# Designing a nanobody against a Runella LytTR-type domain

The target is an HTH LytTR-type domain-containing protein from Runella, possibly just one domain of it: MRFLQFDKDKLADVFLFEAERNYTMVYYHNGHRDVYSFPLKRFHEFLLNEPSFVRIHKSYLVNRRYIKAIARDHIQLHNGQFLPVARRREV

The starting binder is this nanobody (VHH): QVQLQESGGGLVQAGGSLRLSCAASGTTFSILIMGWYRQAPGKERELVASILGGSITYYADSVKGRFTISRDNAKNTVYLQMNSLKPEDTAVYYCAVAINFSGLDEEDYDYWGQGTQVTVSS

Numbering runs sequentially along each chain, without an antibody scheme. The site on the target mixes hydrophobic residues, including Val54, Ile56, Ile67, Ile70 and Val85, with basic ones, including Arg64, Arg72, Arg87, Arg88 and Arg89.

No binding has been measured, so every structure and outcome here is a computed prediction. Each design is compared with the reference, meaning the best design so far. At first that is the starting nanobody, which has no reliable predicted position on the target.

## CDR2 and CDR3

The first design changes binder glycine 54 to glutamate and serine 102 to proline. Its predicted affinity for the target increases greatly. The binder now settles into a defined pose, with Pro102 in CDR3 against target Ile56, while Glu54 in CDR2 has no consistent partner. Proline may stiffen the loop and offer a nonpolar surface, but the two mutations cannot be credited separately. This becomes the reference.

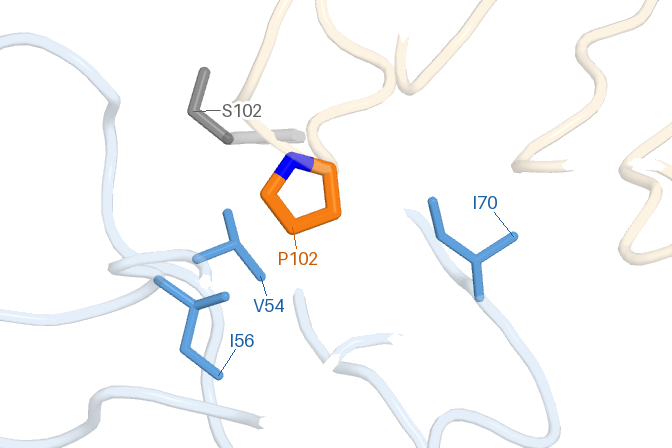
Serine 102 to proline, with the old binder laid onto the new pose, the old side chain gray, the new one orange, and target Val54, Ile56 and Ile70 blue. Throughout, dashed lines are the polar contacts of just the one model drawn; the description keeps to bonds found in a majority of the models.

Should leucine 52 to phenylalanine and glutamate 107 to aspartate be adopted, the target is expected to be held more weakly. Binder Leu52 touches target Ile67, and the larger ring also reaches target Arg64 and Ile70. The shorter acid at 107 moves its salt bridge from target Arg89 to Arg87. Either change could be the costly one, and neither is kept.

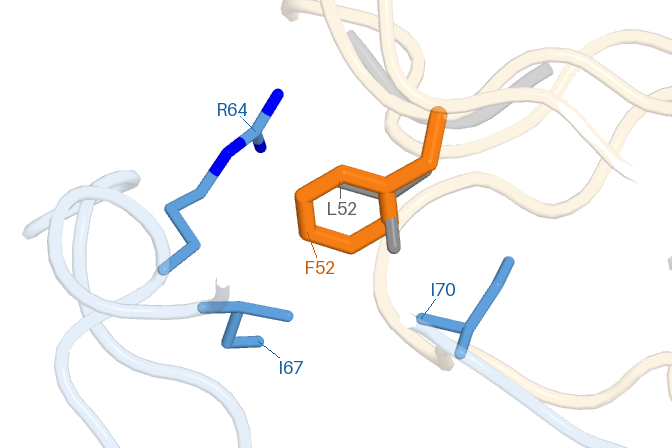
Leucine 52 to phenylalanine, beside target Arg64, Ile67 and Ile70.

## CDR1 and position 101

Next come leucine 32 to tryptophan and phenylalanine 101 to tryptophan. The predicted verdict is a severely impaired binder. In the reference, Leu32 rests on target Arg64, and Phe101 sits among target Val85, Arg88 and Val91. With both tryptophans, no dependable pose emerges, perhaps because one or both are too bulky.

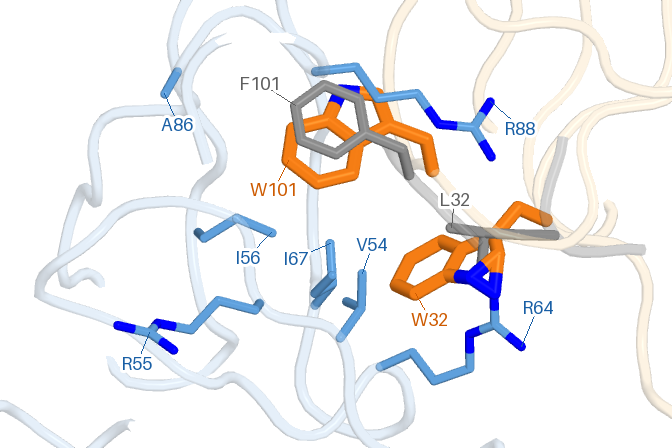
Leucine 32 and phenylalanine 101 each to tryptophan, near target Val54, Ile56, Arg64 and Arg88.

With isoleucine 31 to aspartate and phenylalanine 101 to glutamate, computed affinity decreases sharply. Binder Ile31 only grazes target Arg64, whereas Phe101 lies against largely nonpolar surface, and the variant cannot be placed reliably. A carboxylate is probably a poor substitute for that ring even with arginines nearby, although Asp31 may contribute.

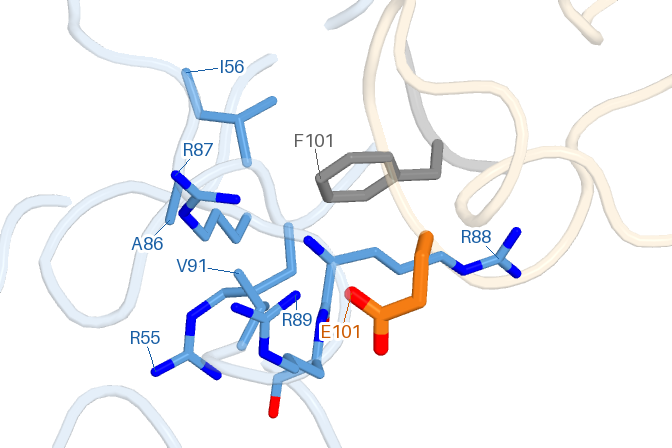
Phenylalanine 101 to glutamate, laid onto the reference pose near target Ile56, Arg88 and Val91.

## Along the target's strands

If binder isoleucine 56 and proline 102 both go to valine, the modelled hold on the target weakens. Binder Val56 keeps the contacts with target Ile67, Lys68 and Ala69 and adds Ile70. Binder Val102 touches target Val54 as well as Ile56. The neighbors shift too: binder Leu32 replaces Asn100 against target Val54, and binder Phe101 trades target Val85 for Arg87. These contacts do not say which mutation is responsible, and the reference stands.

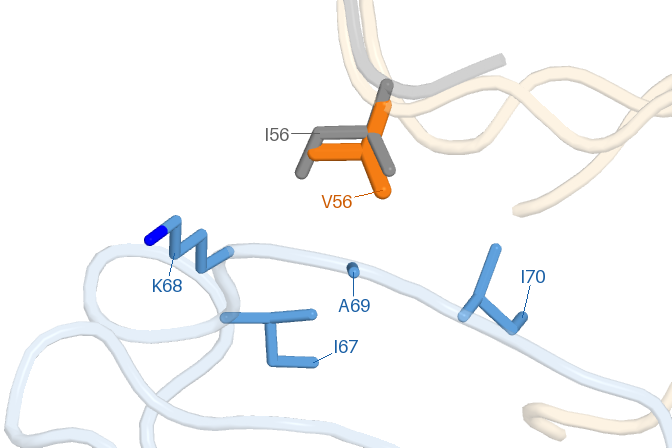
Binder isoleucine 56 to valine, beside target Ile67, Lys68, Ala69 and Ile70.

For asparagine 100 to glutamate, the prediction is a much poorer binder. Binder Asn100 lies against target Val54, and with glutamate there is no longer a trustworthy pose. A longer, charged side chain plausibly fits badly beside that hydrophobic residue, however basic the wider site is.

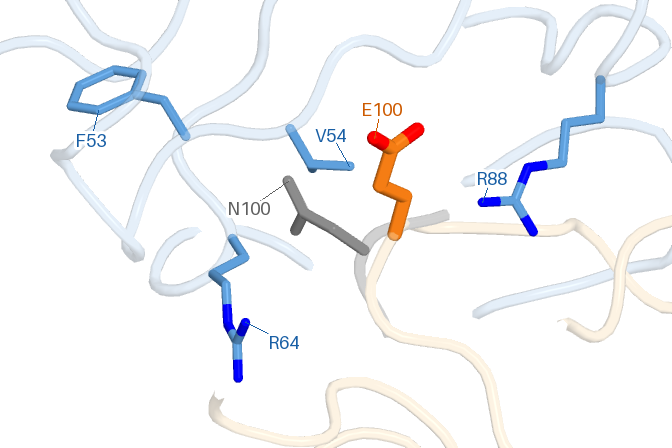
Asparagine 100 to glutamate, laid onto the reference pose near target Phe53, Val54, Arg64 and Arg88.

With binder isoleucine 56 to valine alone, predicted affinity increases. The smaller side chain shifts from target Ile67, Lys68 and Ala69 to Lys68, Ala69 and Ile70, possibly sitting more comfortably along the strand. The gain comes despite binder Glu107 losing its salt bridge to target Arg89. It also suggests that replacing Pro102 is what hurts the double valine design. Val56 joins the reference.

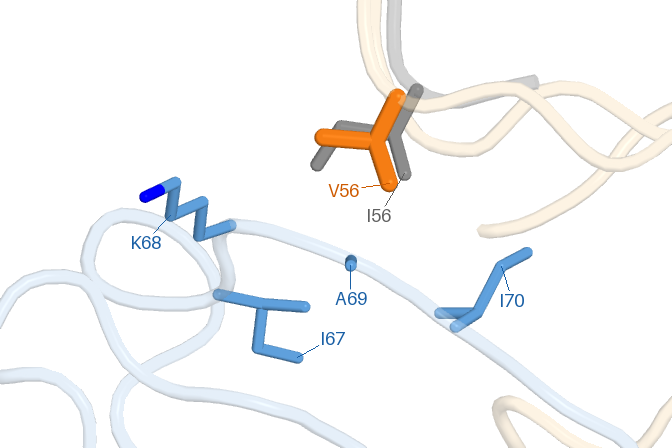
Binder isoleucine 56 to valine, with target Ile67 through Ile70.

Should leucine 104 to isoleucine be adopted, a looser grip is predicted. Both isomers contact target Ile70, Ala71 and Arg72, but the backbone hydrogen bond to Arg72 disappears with isoleucine. Branching next to the main chain may disturb the loop's geometry. Binder Ser30 also loses its hydrogen bond to target Arg64, and new contacts from binder Leu47 to target Arg72 and binder Pro102 to target Val54 apparently do not compensate. Leucine stays.

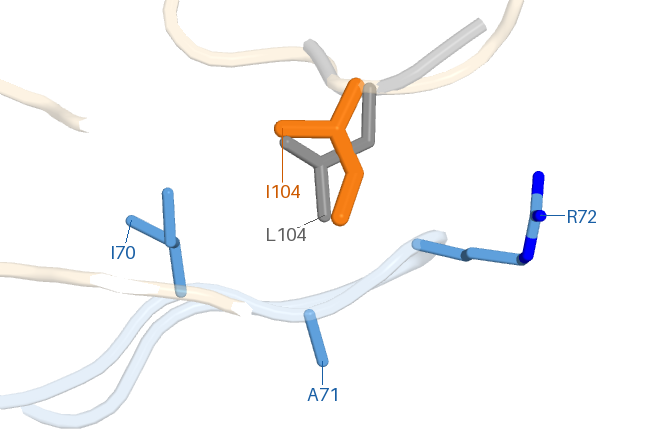
Leucine 104 to isoleucine, beside target Ile70, Ala71 and Arg72.

## Around target Arg64, Arg72 and Arg88

Take leucine 32 to tyrosine with phenylalanine 101 to glutamine. The computed verdict is a badly impaired binder. In the current reference, Leu32 meets target Arg64 and Phe101 nestles among target Ile56, Val85, Arg88 and Val91. The variant finds no convincing pose. Flexible, polar glutamine probably cannot reproduce the ring's packing, though the tyrosine may also matter.

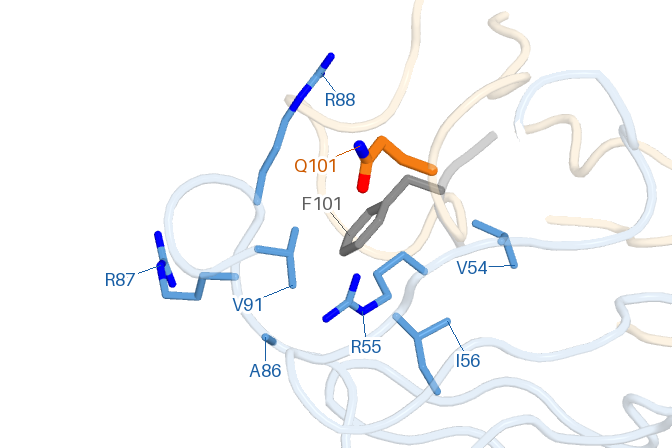
Phenylalanine 101 to glutamine, near target Val54, Ile56, Arg88 and Val91.

Changing serine 30 to phenylalanine and aspartate 105 to glutamate raises the expected affinity. Binder Phe30 lies against target Arg64 where serine makes a hydrogen bond, and aromatic rings generally pair well with arginine's flat, charged end. Binder Glu105 preserves the salt bridge to target Arg72 with a longer reach. Binder Glu54 now forms a salt bridge with target Arg64 as well. Both mutations are carried forward, their individual shares unknown.

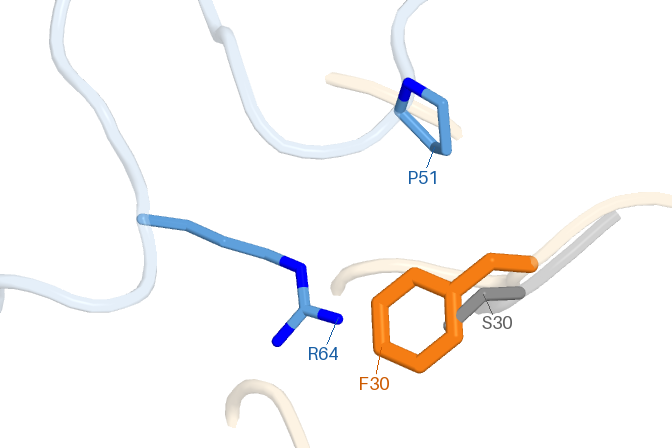
Serine 30 to phenylalanine, beside target Pro51 and Arg64.

If tyrosine 58 to glutamine and glutamate 105 to histidine are adopted, the target is predicted to be held far more weakly. Binder position 58 touches target Ile70 either way. His105 gives up the salt bridge, instead contacting target Arg72 and Arg87, with hydrogen bonds to Arg87 and the backbone of Arg72. Binder Phe101 gains target Arg87, and binder Leu104 exchanges target Ala71 for Asp73 and Val85. The lost charge pair may outweigh these additions, but removing the tyrosine ring could also be costly.

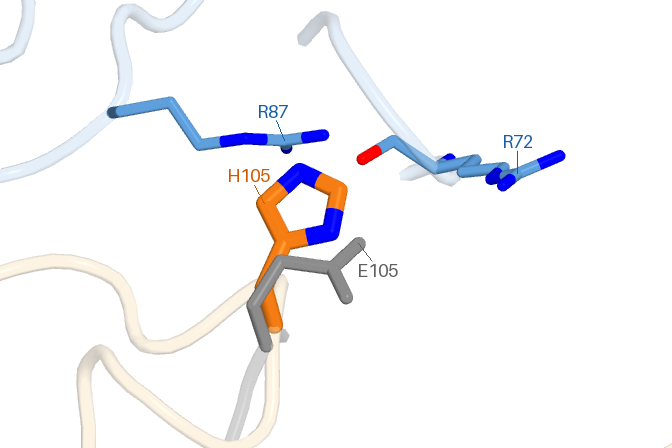
Glutamate 105 to histidine, beside target Arg72 and Arg87.

Phenylalanine 101 to tyrosine, by itself, gives a greatly impaired binder in the prediction. The ring keeps target Arg88 and Val91 but leaves Ile56 and Val85 for His44 and Arg55. Binder Asn100 gains a backbone hydrogen bond with target Arg55, and binder Glu107 gains one with target Arg88. Meanwhile binder Leu32, Glu54 and Val56 lose target Val54, Arg64 and Ile67, respectively. The added hydroxyl seems unwelcome in this hydrophobic spot, enough to rearrange contacts across the interface.

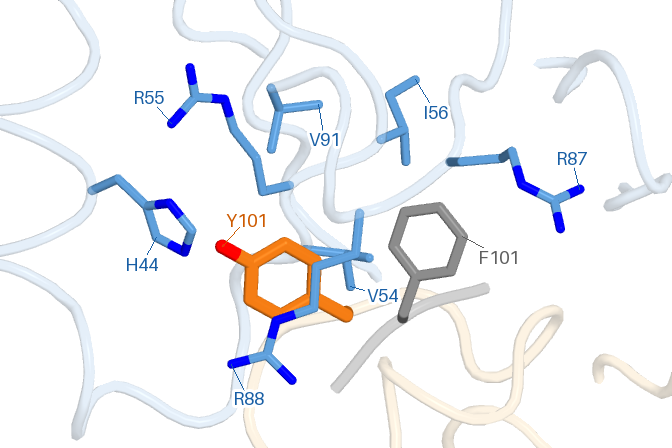
Phenylalanine 101 to tyrosine, near target His44, Arg55, Ile56, Arg88 and Val91.

With leucine 32 to methionine and phenylalanine 101 to glutamine, modelled affinity falls steeply. In the reference, Leu32 touches target Val54 and Arg64 while Phe101 occupies its hydrophobic patch, and the variant has no settled pose. Methionine is a fairly mild replacement for leucine, so suspicion falls on glutamine, although it is not isolated here either.

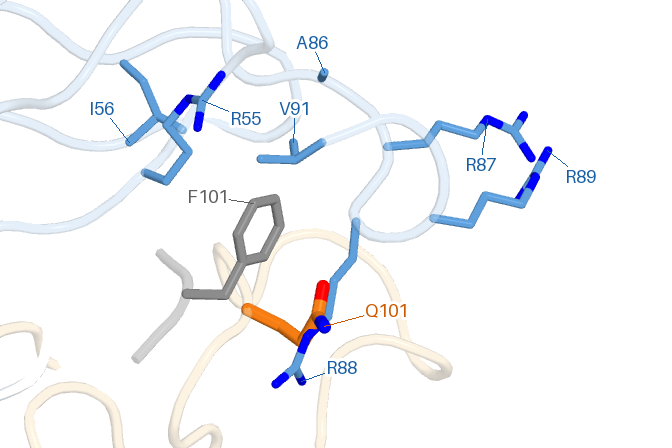
Phenylalanine 101 to glutamine, laid onto the reference pose near target Ile56, Arg88 and Val91.

## The flanks of CDR3

Should alanine 98 to glycine be adopted, the target is expected to be held more tightly. Neither residue makes a lasting target contact. Elsewhere, binder Leu32 loses target Arg64, and binder Leu52 and Tyr58 lose target Ile70, so the contacts do not explain the gain. Glycine might let the base of CDR3 relax. It enters the reference.

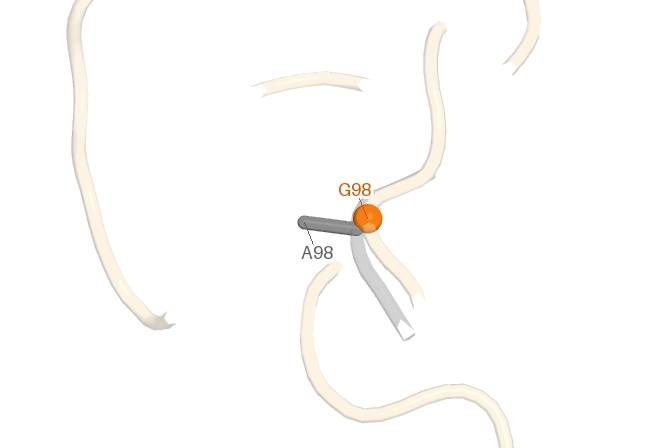
Alanine 98 to glycine, with no target residue close enough to draw.

For aspartate 108 to glutamine with aspartate 110 to tryptophan, the predicted verdict is a far weaker binder. Both aspartates engage target Arg88, Asp108 through a backbone hydrogen bond and Asp110 through a salt bridge. Without them, the binder's position becomes uncertain. Removing negative charge beside this arginine is a plausible cause, as is the bulk of tryptophan.

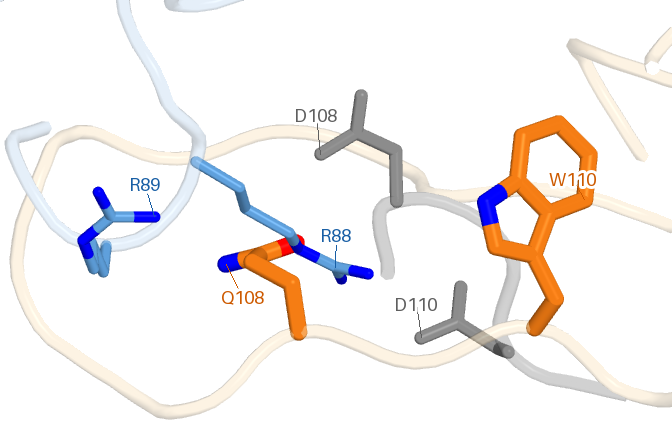
Aspartate 108 to glutamine and aspartate 110 to tryptophan, laid onto the reference pose beside target Arg88 and Arg89.

With binder glutamate 54 to proline and aspartate 108 to glutamate, computed affinity decreases greatly. No reliable pose remains. Proline cannot make Glu54's salt bridge to target Arg64 and may distort CDR2, while the longer acid at 108 could upset the backbone hydrogen bond to target Arg88. Neither mutation is kept.

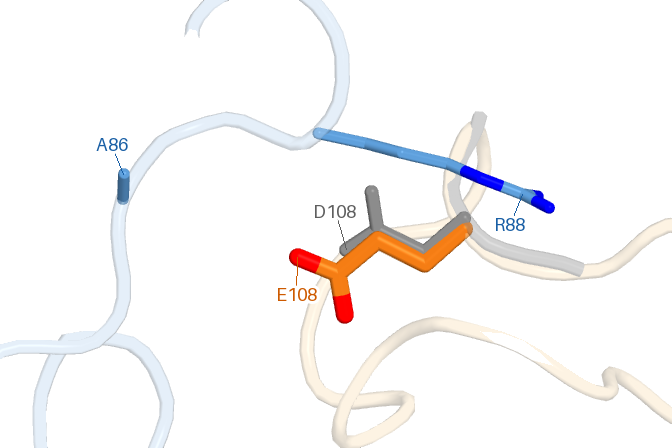
Aspartate 108 to glutamate, laid onto the reference pose beside target Ala86 and Arg88.

## The whole interface

The best design overall combines serine 30 to phenylalanine, glycine 54 to glutamate, isoleucine 56 to valine, alanine 98 to glycine, serine 102 to proline and aspartate 105 to glutamate. Its interface is modelled with confidence, and it is predicted to bind far better than the start.

Its sequence is: QVQLQESGGGLVQAGGSLRLSCAASGTTFFILIMGWYRQAPGKERELVASILGESVTYYADSVKGRFTISRDNAKNTVYLQMNSLKPEDTAVYYCAVGINFPGLEEEDYDYWGQGTQVTVSS

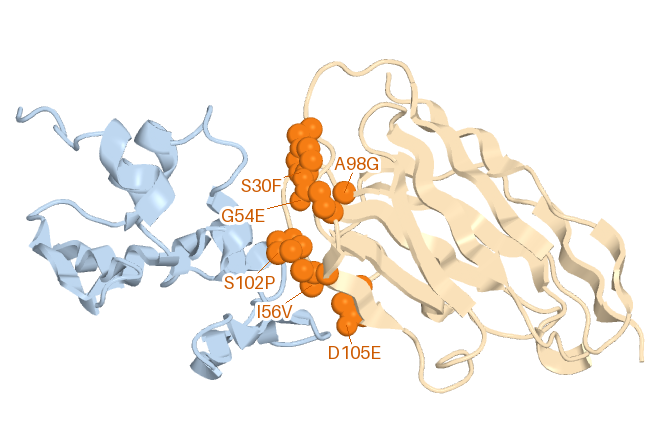
The final complex, with the target pale blue, the binder pale orange and the side chains that differ from the start as orange spheres.

The predictions favor closely fitted nonpolar side chains on the target's hydrophobic surface. That means binder Phe101 against target Ile56, Val85 and Arg88, binder Pro102 on target Ile56, and binder Leu104 along target Ile70 to Arg72 with its backbone hydrogen bond intact. A compact valine suits binder position 56, and glycine suits position 98.

They also favor partners for the surrounding arginines: binder Phe30 and Glu54 for target Arg64, binder Glu105 for target Arg72, and binder Asn100, Asp110 and the Asp108 backbone for target Arg88. Apart from Asn100, the evidence for these comes from paired mutations and is less certain.

The clearest things to avoid are tyrosine at binder position 101, glutamate at 100 and isoleucine at 104. Every design that replaces Phe101, or removes the acid at 54, 105 or 110, is predicted to be much worse. Extra contacts alone are a poor guide on this target, since several designs add them and still lose predicted affinity.